The target is the polyketide-8 synthase acyl carrier protein from an Acidobacteriota bacterium.

Target sequence: MTLDEAQVAKIRTLIAEIIEVEEDQIGPQTRFEDLGADSLRAIEIMAQLEKTFGVSIHQDRLAEMTTLQGVCTVMQGSPPEEVKACGVTAS

Starting nanobody binder, numbered sequentially along the chain: QVQLQESGGGLVQAGGSLRLSCTVSGRTSSTFTLGWFRQAAGKGREFVAAMKWSIDMTYHTDSVKGRFTISKDSAKNTMYLQMNSLKPEDTAVYYCAHSSGRIRSLIRGEPVNWGQGTQVTVSS

Backbone model:
């Protein structure tokens, strides 16, 4: 999918809700495990993103979803070698 | 002060459908959670479904996944619970709940405002 700034903000809010931190603690390359997230929270993030955005995320990409930047790359359907910035290039 | 008003409960045969409504009034933050809980006779109140209002993030308990859908109408400040394929075990008083906190805090039953409840009865 194509991600604009509003959708990236929704993704950040969703992740913050799941791992129970403030949104401003989540920078593009902040590792969720450094904020206290475990593998159960990572699976929950994937499931909630699929449901909230109506997308299908292949389970083998879960390992890439450790930062907001990784999540955005997966959400946009980009292969792991083509990392994409989370909407920051437009600002 | 948040006020919650449920409606839409009633008697329905097994396999039928009902839509519950919960209208929110009063002042609340821009980031709040609404949920549905139910209480069958002689049992404790249990979580059914919830949503984070600002981002449409939703949770459902396992026993209702695929049958119940939570949604909202932002213009009317109203949350809905569409209940399909109803079973006699869904019979309960259904409560709307509000929290200014995180969705997990609401699921745990921690600091919420409650509505008065609406009875749902599913006959066999």
């Amino acid at each position: 999918m194509t991600l604009d700034e509003a959708q990236v903000a929704k993704i950040r809010t969703l992740i913050a809700e799941i791992i129970e931190v403030e949104e401003d603690q989540i920078g593009p390359q902040t590792r969720f495990e450094d904020l206290g997230a475990d593998s159960l929270r990572a699976i929950e993030i994937m499931a909630q993103l699929e449901k909230t955005f109506g997308v299908s995320i292949h389970q083998d990409r879960l390992a890439e979803m450790t930062t907001l930047q990784g999540v955005c790359t997966v959400m946009q359907g980009s292969p792991p070698e083509e990392v994409k910035a989370c909407g920051v290039t437009a600002s | 002060q948040v006020q919650l008003q449920e409606s839409g409960g009633g008697l329905v045969q097994a396999g039928g459908s009902l839509r519950l409504s919960c209208t929110v009034s009063g002042r609340t933050s821009s980031t709040f959670t609404l949920g549905w809980f139910r209480q069958a006779a002689g049992k404790g109140r249990e979580f059914v479904a919830a949503m984070k209002w600002s981002i449409d993030m939703t949770y459902h308990t396992d026993s209702v996944k695929g049958r119940f859908t939570i949604s909202k109408d932002s213009a009317k400040n109203t949350m809905y619970l569409q209940m399909n394929s109803l079973k006699p075990e869904d019979t309960a008083v259904y409560y709307c709940a509000h929290s200014s906190g995180r969705i997990r805090s609401l699921i745990r039953g921690e600091p919420v405002n409650w509505g008065q409840g609406t009875q749902v009865t599913v006959s066999s």

All structures and outcomes here are computed rather than measured, so real binding may differ.

## Step 1: position 105 in CDR3

Up, down or flat: how does Ser105→Gln in the binder affect binding?

Prediction: Flat, so the starting design stays.

The binder's Ser105 has no steady contact with the target, and the longer glutamine only grazes the target's Glu20. Such a marginal touch seems to add little.

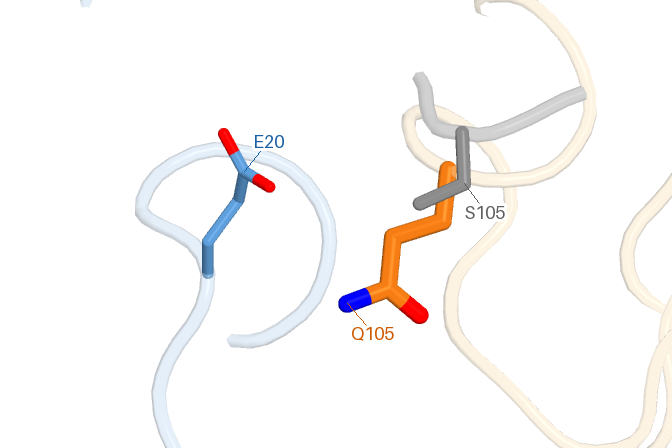
Ser105→Gln beside the target's Glu20, with the old side chain in gray, the new one in orange and the target in blue. Each close-up shows one of several predicted models, with close polar atoms joined by dashes; the text goes by what most predictions agree on, which may be fewer bonds.

## Step 2: position 111 in CDR3

Is the Pro111→Tyr version a better binder than the best design so far?

Prediction: No, they are on par, and proline stays.

Neither residue makes a lasting contact with the target. An aromatic ring offers plenty of surface to bury, but here it apparently has nothing on the target to rest against.

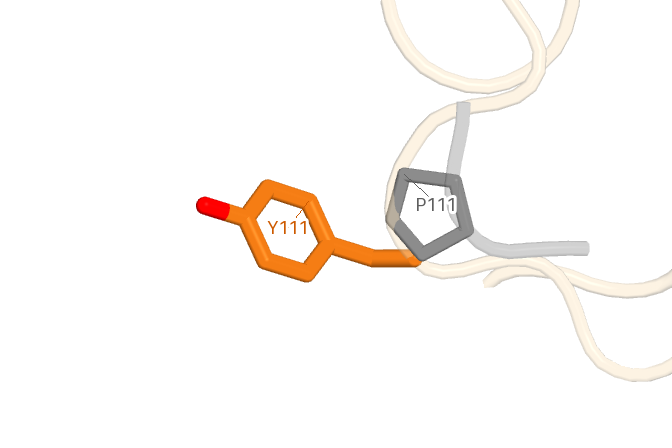
Pro111→Tyr, with no target residue close enough to be drawn.

## Step 3: position 56 in CDR2

Does Asp56→Gly favor or disfavor binding to the target?

Prediction: It favors binding, and this variant becomes the best design so far.

The binder's Asp56 only brushes the target's Lys10 and Thr52, and glycine has no steady contact at all, so the contacts do not explain the gain. Glycine allows backbone angles that other residues resist, which may help CDR2 seat the neighboring Ile55 and Met57 against the target.

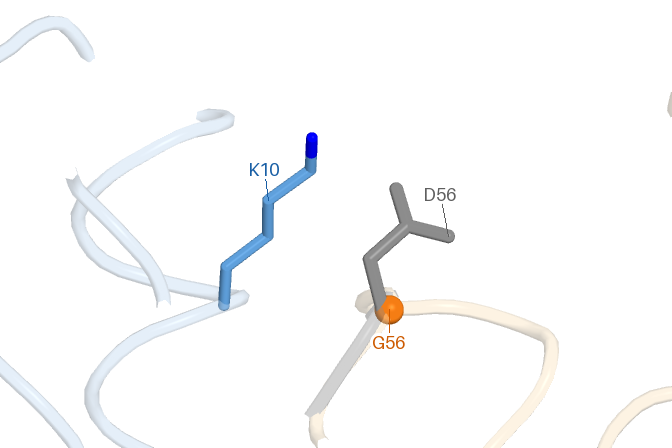
Asp56→Gly near the target's Lys10.

## Step 4: position 52 in CDR2

Is Lys52→Arg harmful or helpful?

Prediction: Very harmful, apparently, so lysine stays.

The binder's Lys52 lies against the target's Glu17 and forms a salt bridge with it. Arginine keeps the positive charge but hardly reaches Glu17, and the bridge disappears. The binder's Arg102 also loses its packing against the target's Val21. The broader arginine tip probably fits poorly here, disturbing CDR3 as well.

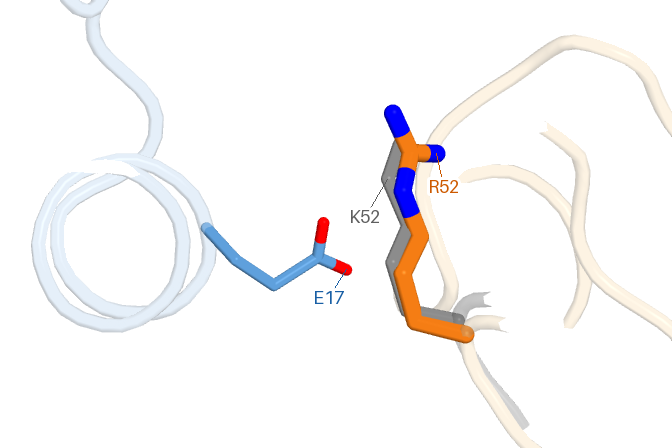
Lys52→Arg beside the target's Glu17.

## Step 5: position 54 in CDR2

Should I prioritize Ser54→Phe when choosing which binders to make?

Prediction: No, deprioritize it; binding falls, and serine stays.

The binder's Ser54 skims the target's Lys10 and Thr13, while phenylalanine keeps only a faint touch on Lys10. The contacts change too little to explain much, but a large hydrophobic ring with nowhere to bury itself may suit this edge of the interface poorly.

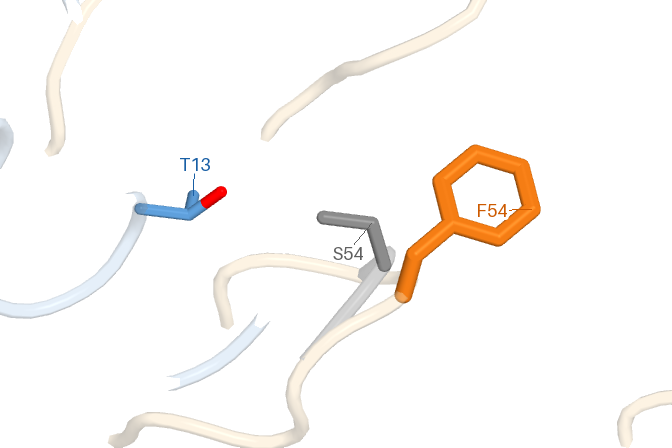
Ser54→Phe near the target's Thr13.

## Step 6: position 102 in CDR3

Does Arg102→Gln send binding up, down or leave it flat?

Prediction: Sharply down, and the replacement is dropped.

The binder's Arg102 rests against the target's Glu17, Glu20 and Val21, where a helix gives way to a loop. It also hydrogen-bonds to the backbone of Val21 and forms a salt bridge with Glu22. The glutamine variant cannot be placed reliably on the target, so its contacts are unknown. Glutamine may be unable to reproduce arginine's fit along this acidic loop.

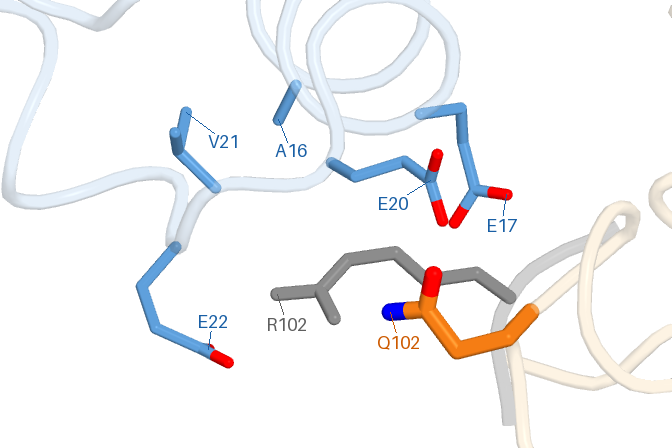
Arg102→Gln laid onto the earlier design's pose, with the target's Glu17, Glu20, Val21 and Glu22.

## Step 7: position 102 in CDR3

Does Arg102→His make a better binder than the best design so far?

Prediction: Yes, it is the better binder, and His102 is carried forward with Gly56.

Histidine keeps the packing against the target's Glu17, Glu20 and Val21, along with the hydrogen bond to the Val21 backbone. It gives up the salt bridge with Glu22, which therefore appears dispensable. The contacts alone do not explain the gain, though a compact ring may hold the same position with less loss of freedom than a long, flexible chain.

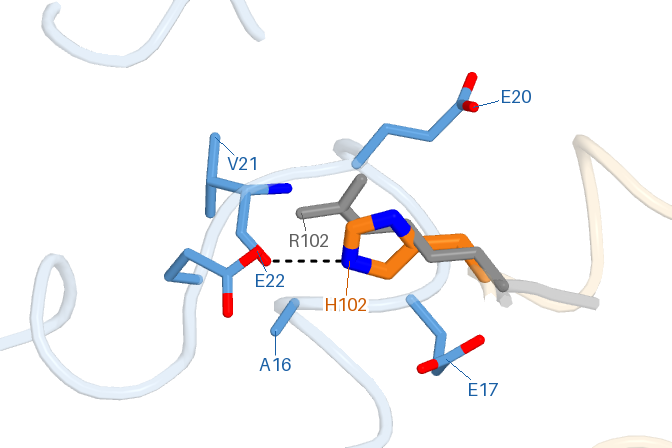
Arg102→His among the target's Glu17, Glu20, Val21 and Glu22.

## Step 8: position 104 in CDR3

Does Arg104→Lys favor or disfavor binding?

Prediction: It favors binding, and Lys104 joins Gly56 and His102 in the best design so far.

The binder's Arg104 sits against the target's Ile18 and Glu20 and forms salt bridges with Glu20 and Glu44, close to the like-charged Arg41. Lysine keeps the packing and the Glu44 bridge, and it too lies near Arg41. It trades the Glu20 bridge for a hydrogen bond to the backbone of Ile18. Its smaller charged tip probably fits better between Ile18 and Glu44.

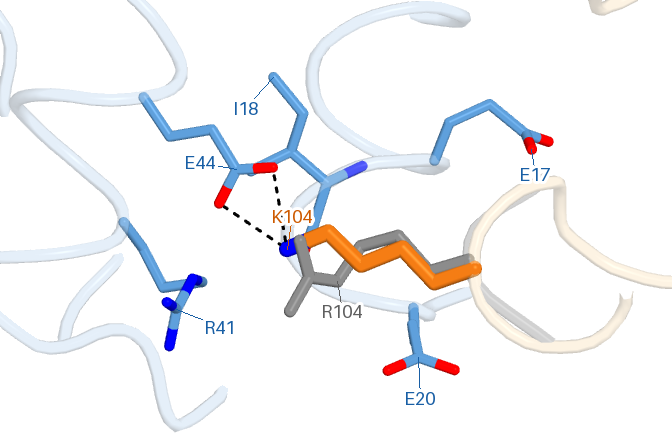
Arg104→Lys among the target's Ile18, Glu20, Arg41 and Glu44.

## Step 9: position 103 in CDR3

Is Ile103→Glu harmful or helpful?

Prediction: Strongly harmful, apparently, and isoleucine is kept.

The binder's Ile103 leans on the target's Glu17 and hydrogen-bonds to it through its own backbone. With glutamate, no dependable arrangement of the complex emerges. A backbone bond could in principle survive the replacement, so the likelier trouble is a negative charge placed beside Glu17 on an already acidic surface.

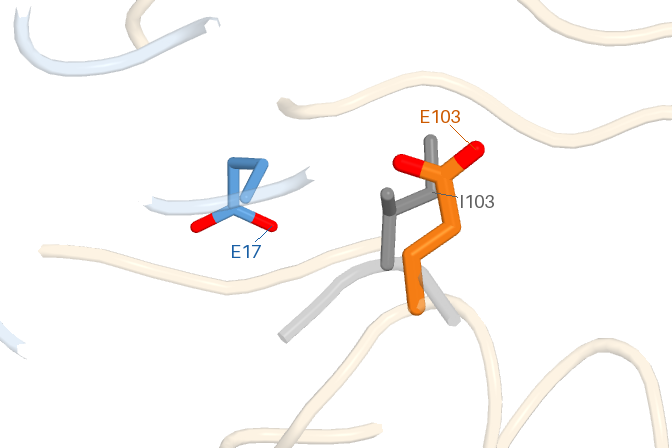
Ile103→Glu laid onto the earlier design's pose, beside the target's Glu17.

## Step 10: position 105 in CDR3

With His102 and Lys104 now nearby, should I prioritize Ser105→Gln?

Prediction: No particular reason to; binding is essentially unchanged, and serine stays.

In this setting both serine and glutamine lightly brush the target's Glu20. As in step 1, the position seems too peripheral for this polar exchange to matter.

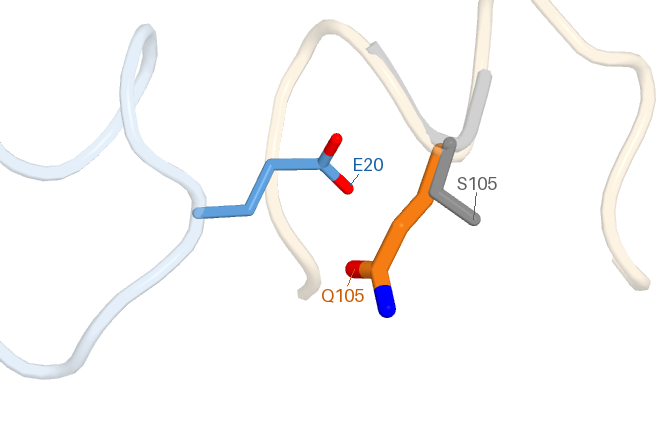
Ser105→Gln beside the target's Glu20.

## Step 11: position 59 in CDR2

Up, down or flat: what does Tyr59→Asn do to binding?

Prediction: Down, so tyrosine stays.

The binder's Tyr59 lies against the target's Gln48 and hydrogen-bonds to Glu44, a turn away on the same helix. Asparagine forms a hydrogen bond with Gln48 but loses both the packing and the link to Glu44. It is probably too short to serve both residues.

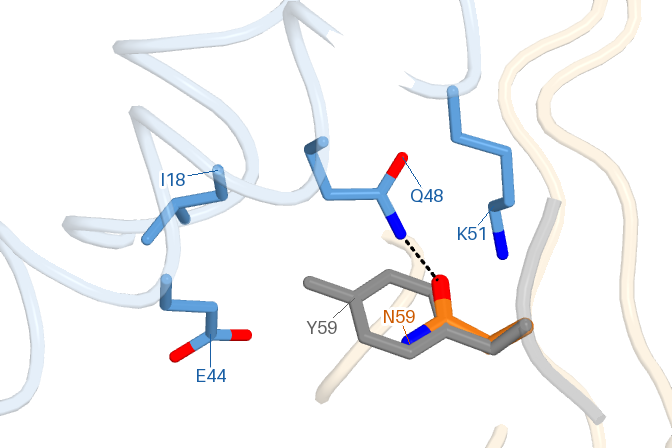
Tyr59→Asn near the target's Glu44 and Gln48.

## Step 12: position 55 in CDR2

Is the Ile55→Leu version a better binder than the best design so far?

Prediction: No, it is a much poorer binder, and isoleucine stays.

Both side chains nestle against the target's Lys10, Thr13 and Leu14, so the contacts do not account for the loss. Leucine has the same size and hydrophobic character but branches farther from the backbone. Exact shape may matter on this helix face, or for the conformation of CDR2.

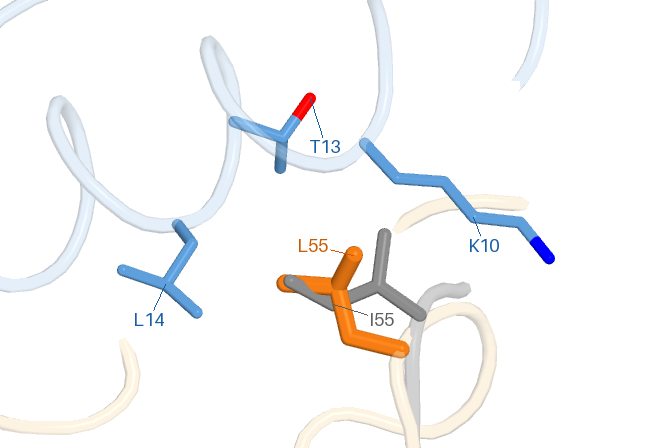
Ile55→Leu against the target's Lys10, Thr13 and Leu14.

## Step 13: position 102 in CDR3

Does His102→Asn favor or disfavor binding?

Prediction: It strongly disfavors binding, and histidine is kept.

Asparagine still meets the target's Glu17 but loses histidine's packing against Glu20 and Val21 and the hydrogen bond to the Val21 backbone. The binder's Lys104 also stops resting on the target's Ile18. Asparagine and glutamine can both donate hydrogen bonds, so that ability alone seems insufficient without the right reach and shape.

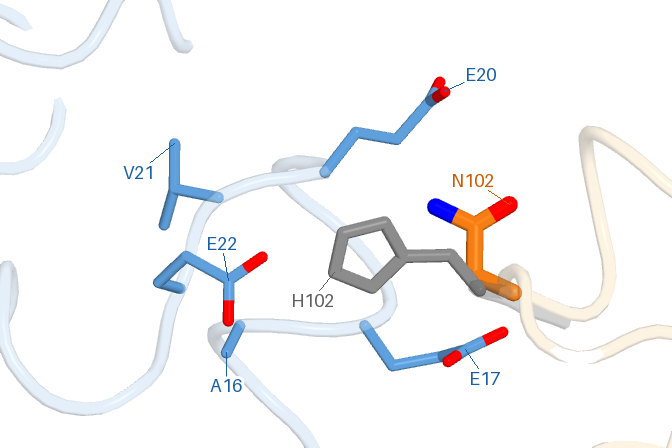
His102→Asn near the target's Glu17, Glu20 and Val21.

## Step 14: position 55 in CDR2

Is Ile55→Thr harmful or helpful?

Prediction: Very harmful, apparently, and the replacement is set aside.

Isoleucine covers the target's Lys10, Thr13 and Leu14, whereas the threonine variant has no trustworthy placement on the target. Threonine branches at the same point but is smaller and polar. Taken with leucine, this suggests that the site needs both isoleucine's shape and its hydrophobic bulk.

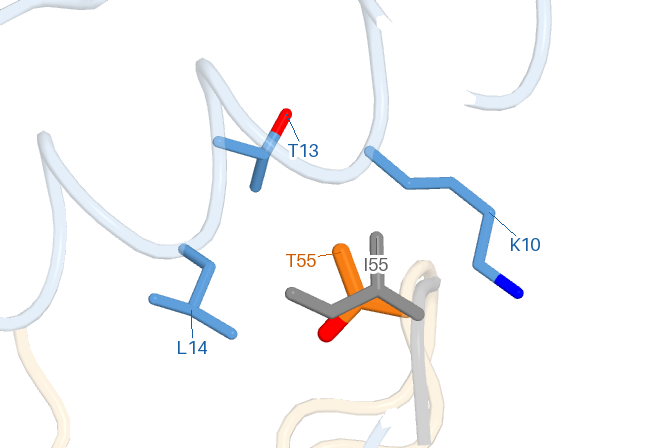
Ile55→Thr laid onto the earlier design's pose, with the target's Lys10, Thr13 and Leu14.

## Step 15: position 102 in CDR3

Should I prioritize His102→Ile?

Prediction: No, deprioritize it; binding falls steeply, and histidine stays.

Isoleucine keeps contact with the target's Glu17 and Glu20 but loses Val21, and its side chain cannot form a hydrogen bond. The binder shifts on the target, and its Thr58, over in CDR2, loses its hydrogen bonds to the target's Gln48 and Lys51. The hold on Val21, which arginine and histidine share, may help position the whole binder.

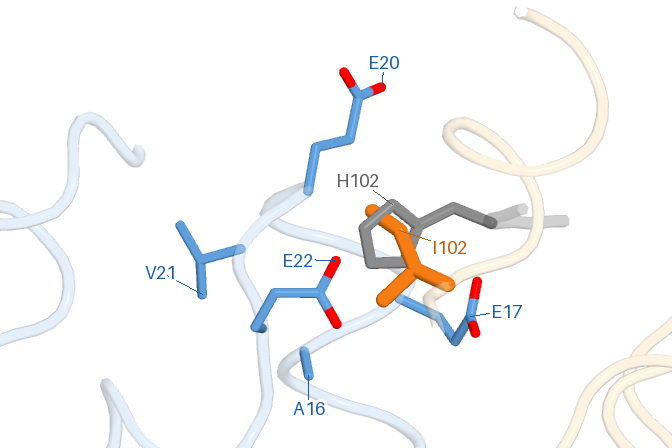
His102→Ile near the target's Glu17, Glu20 and Val21.

## Step 16: position 59 in CDR2

Up, down or flat: how does Tyr59→Trp affect binding?

Prediction: Far down, so tyrosine is kept.

Tryptophan still lies against the target's Gln48 but lacks tyrosine's hydrogen bond to Glu44. Asparagine loses that bond too, which suggests that it matters. The larger drop here may come from the bulkier ring, though the contacts do not show why.

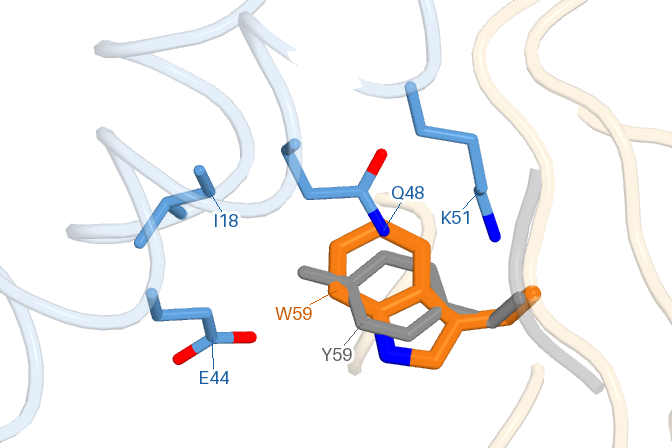
Tyr59→Trp near the target's Glu44 and Gln48.

## What this target wants

The best design overall carries Asp56→Gly, Arg102→His and Arg104→Lys. It is predicted to bind far better than the starting design, with moderate confidence in the modeled interface.

Final sequence: QVQLQESGGGLVQAGGSLRLSCTVSGRTSSTFTLGWFRQAAGKGREFVAAMKWSIGMTYHTDSVKGRFTISKDSAKNTMYLQMNSLKPEDTAVYYCAHSSGHIKSLIRGEPVNWGQGTQVTVSS

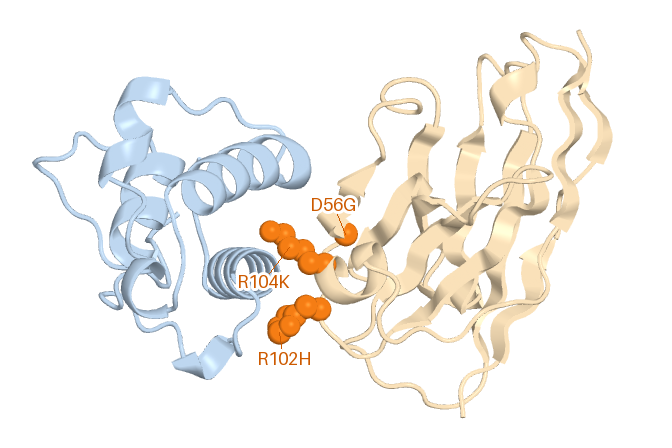
The final complex, with the target in pale blue, the binder in pale orange and the side chains that differ from the start as orange spheres.

In CDR3, the predictions favor histidine at 102, spanning the target's Glu17, Glu20 and Val21 and bonding to the Val21 backbone, with arginine second best. They favor isoleucine over glutamate at 103, beside the target's Glu17, and lysine at 104, reaching the target's Glu44 and the Ile18 backbone.

In CDR2, they favor lysine at 52 for the salt bridge with the target's Glu17, isoleucine at 55 against Lys10, Thr13 and Leu14, glycine at 56, and tyrosine at 59 to link Glu44 and Gln48.

The binder's Met57 also rests against the target's Leu14, Glu17, Ile18 and Gln48, its Thr58 hydrogen-bonds to Gln48 and Lys51, and its Arg108 forms a salt bridge with Glu20. None of these is replaced here, so their preferences are untested.

The predictions argue against a negative charge beside the target's Glu17, a bulky ring at binder position 54, and replacements that give up the binder's hydrogen bonds to the Val21 backbone or Glu44. The replacements tried at 105 and 111 make little difference. On this acidic surface, fit appears to count for more than extra salt bridges, and even look-alike residues such as lysine and arginine, or isoleucine and leucine, are not predicted to be interchangeable.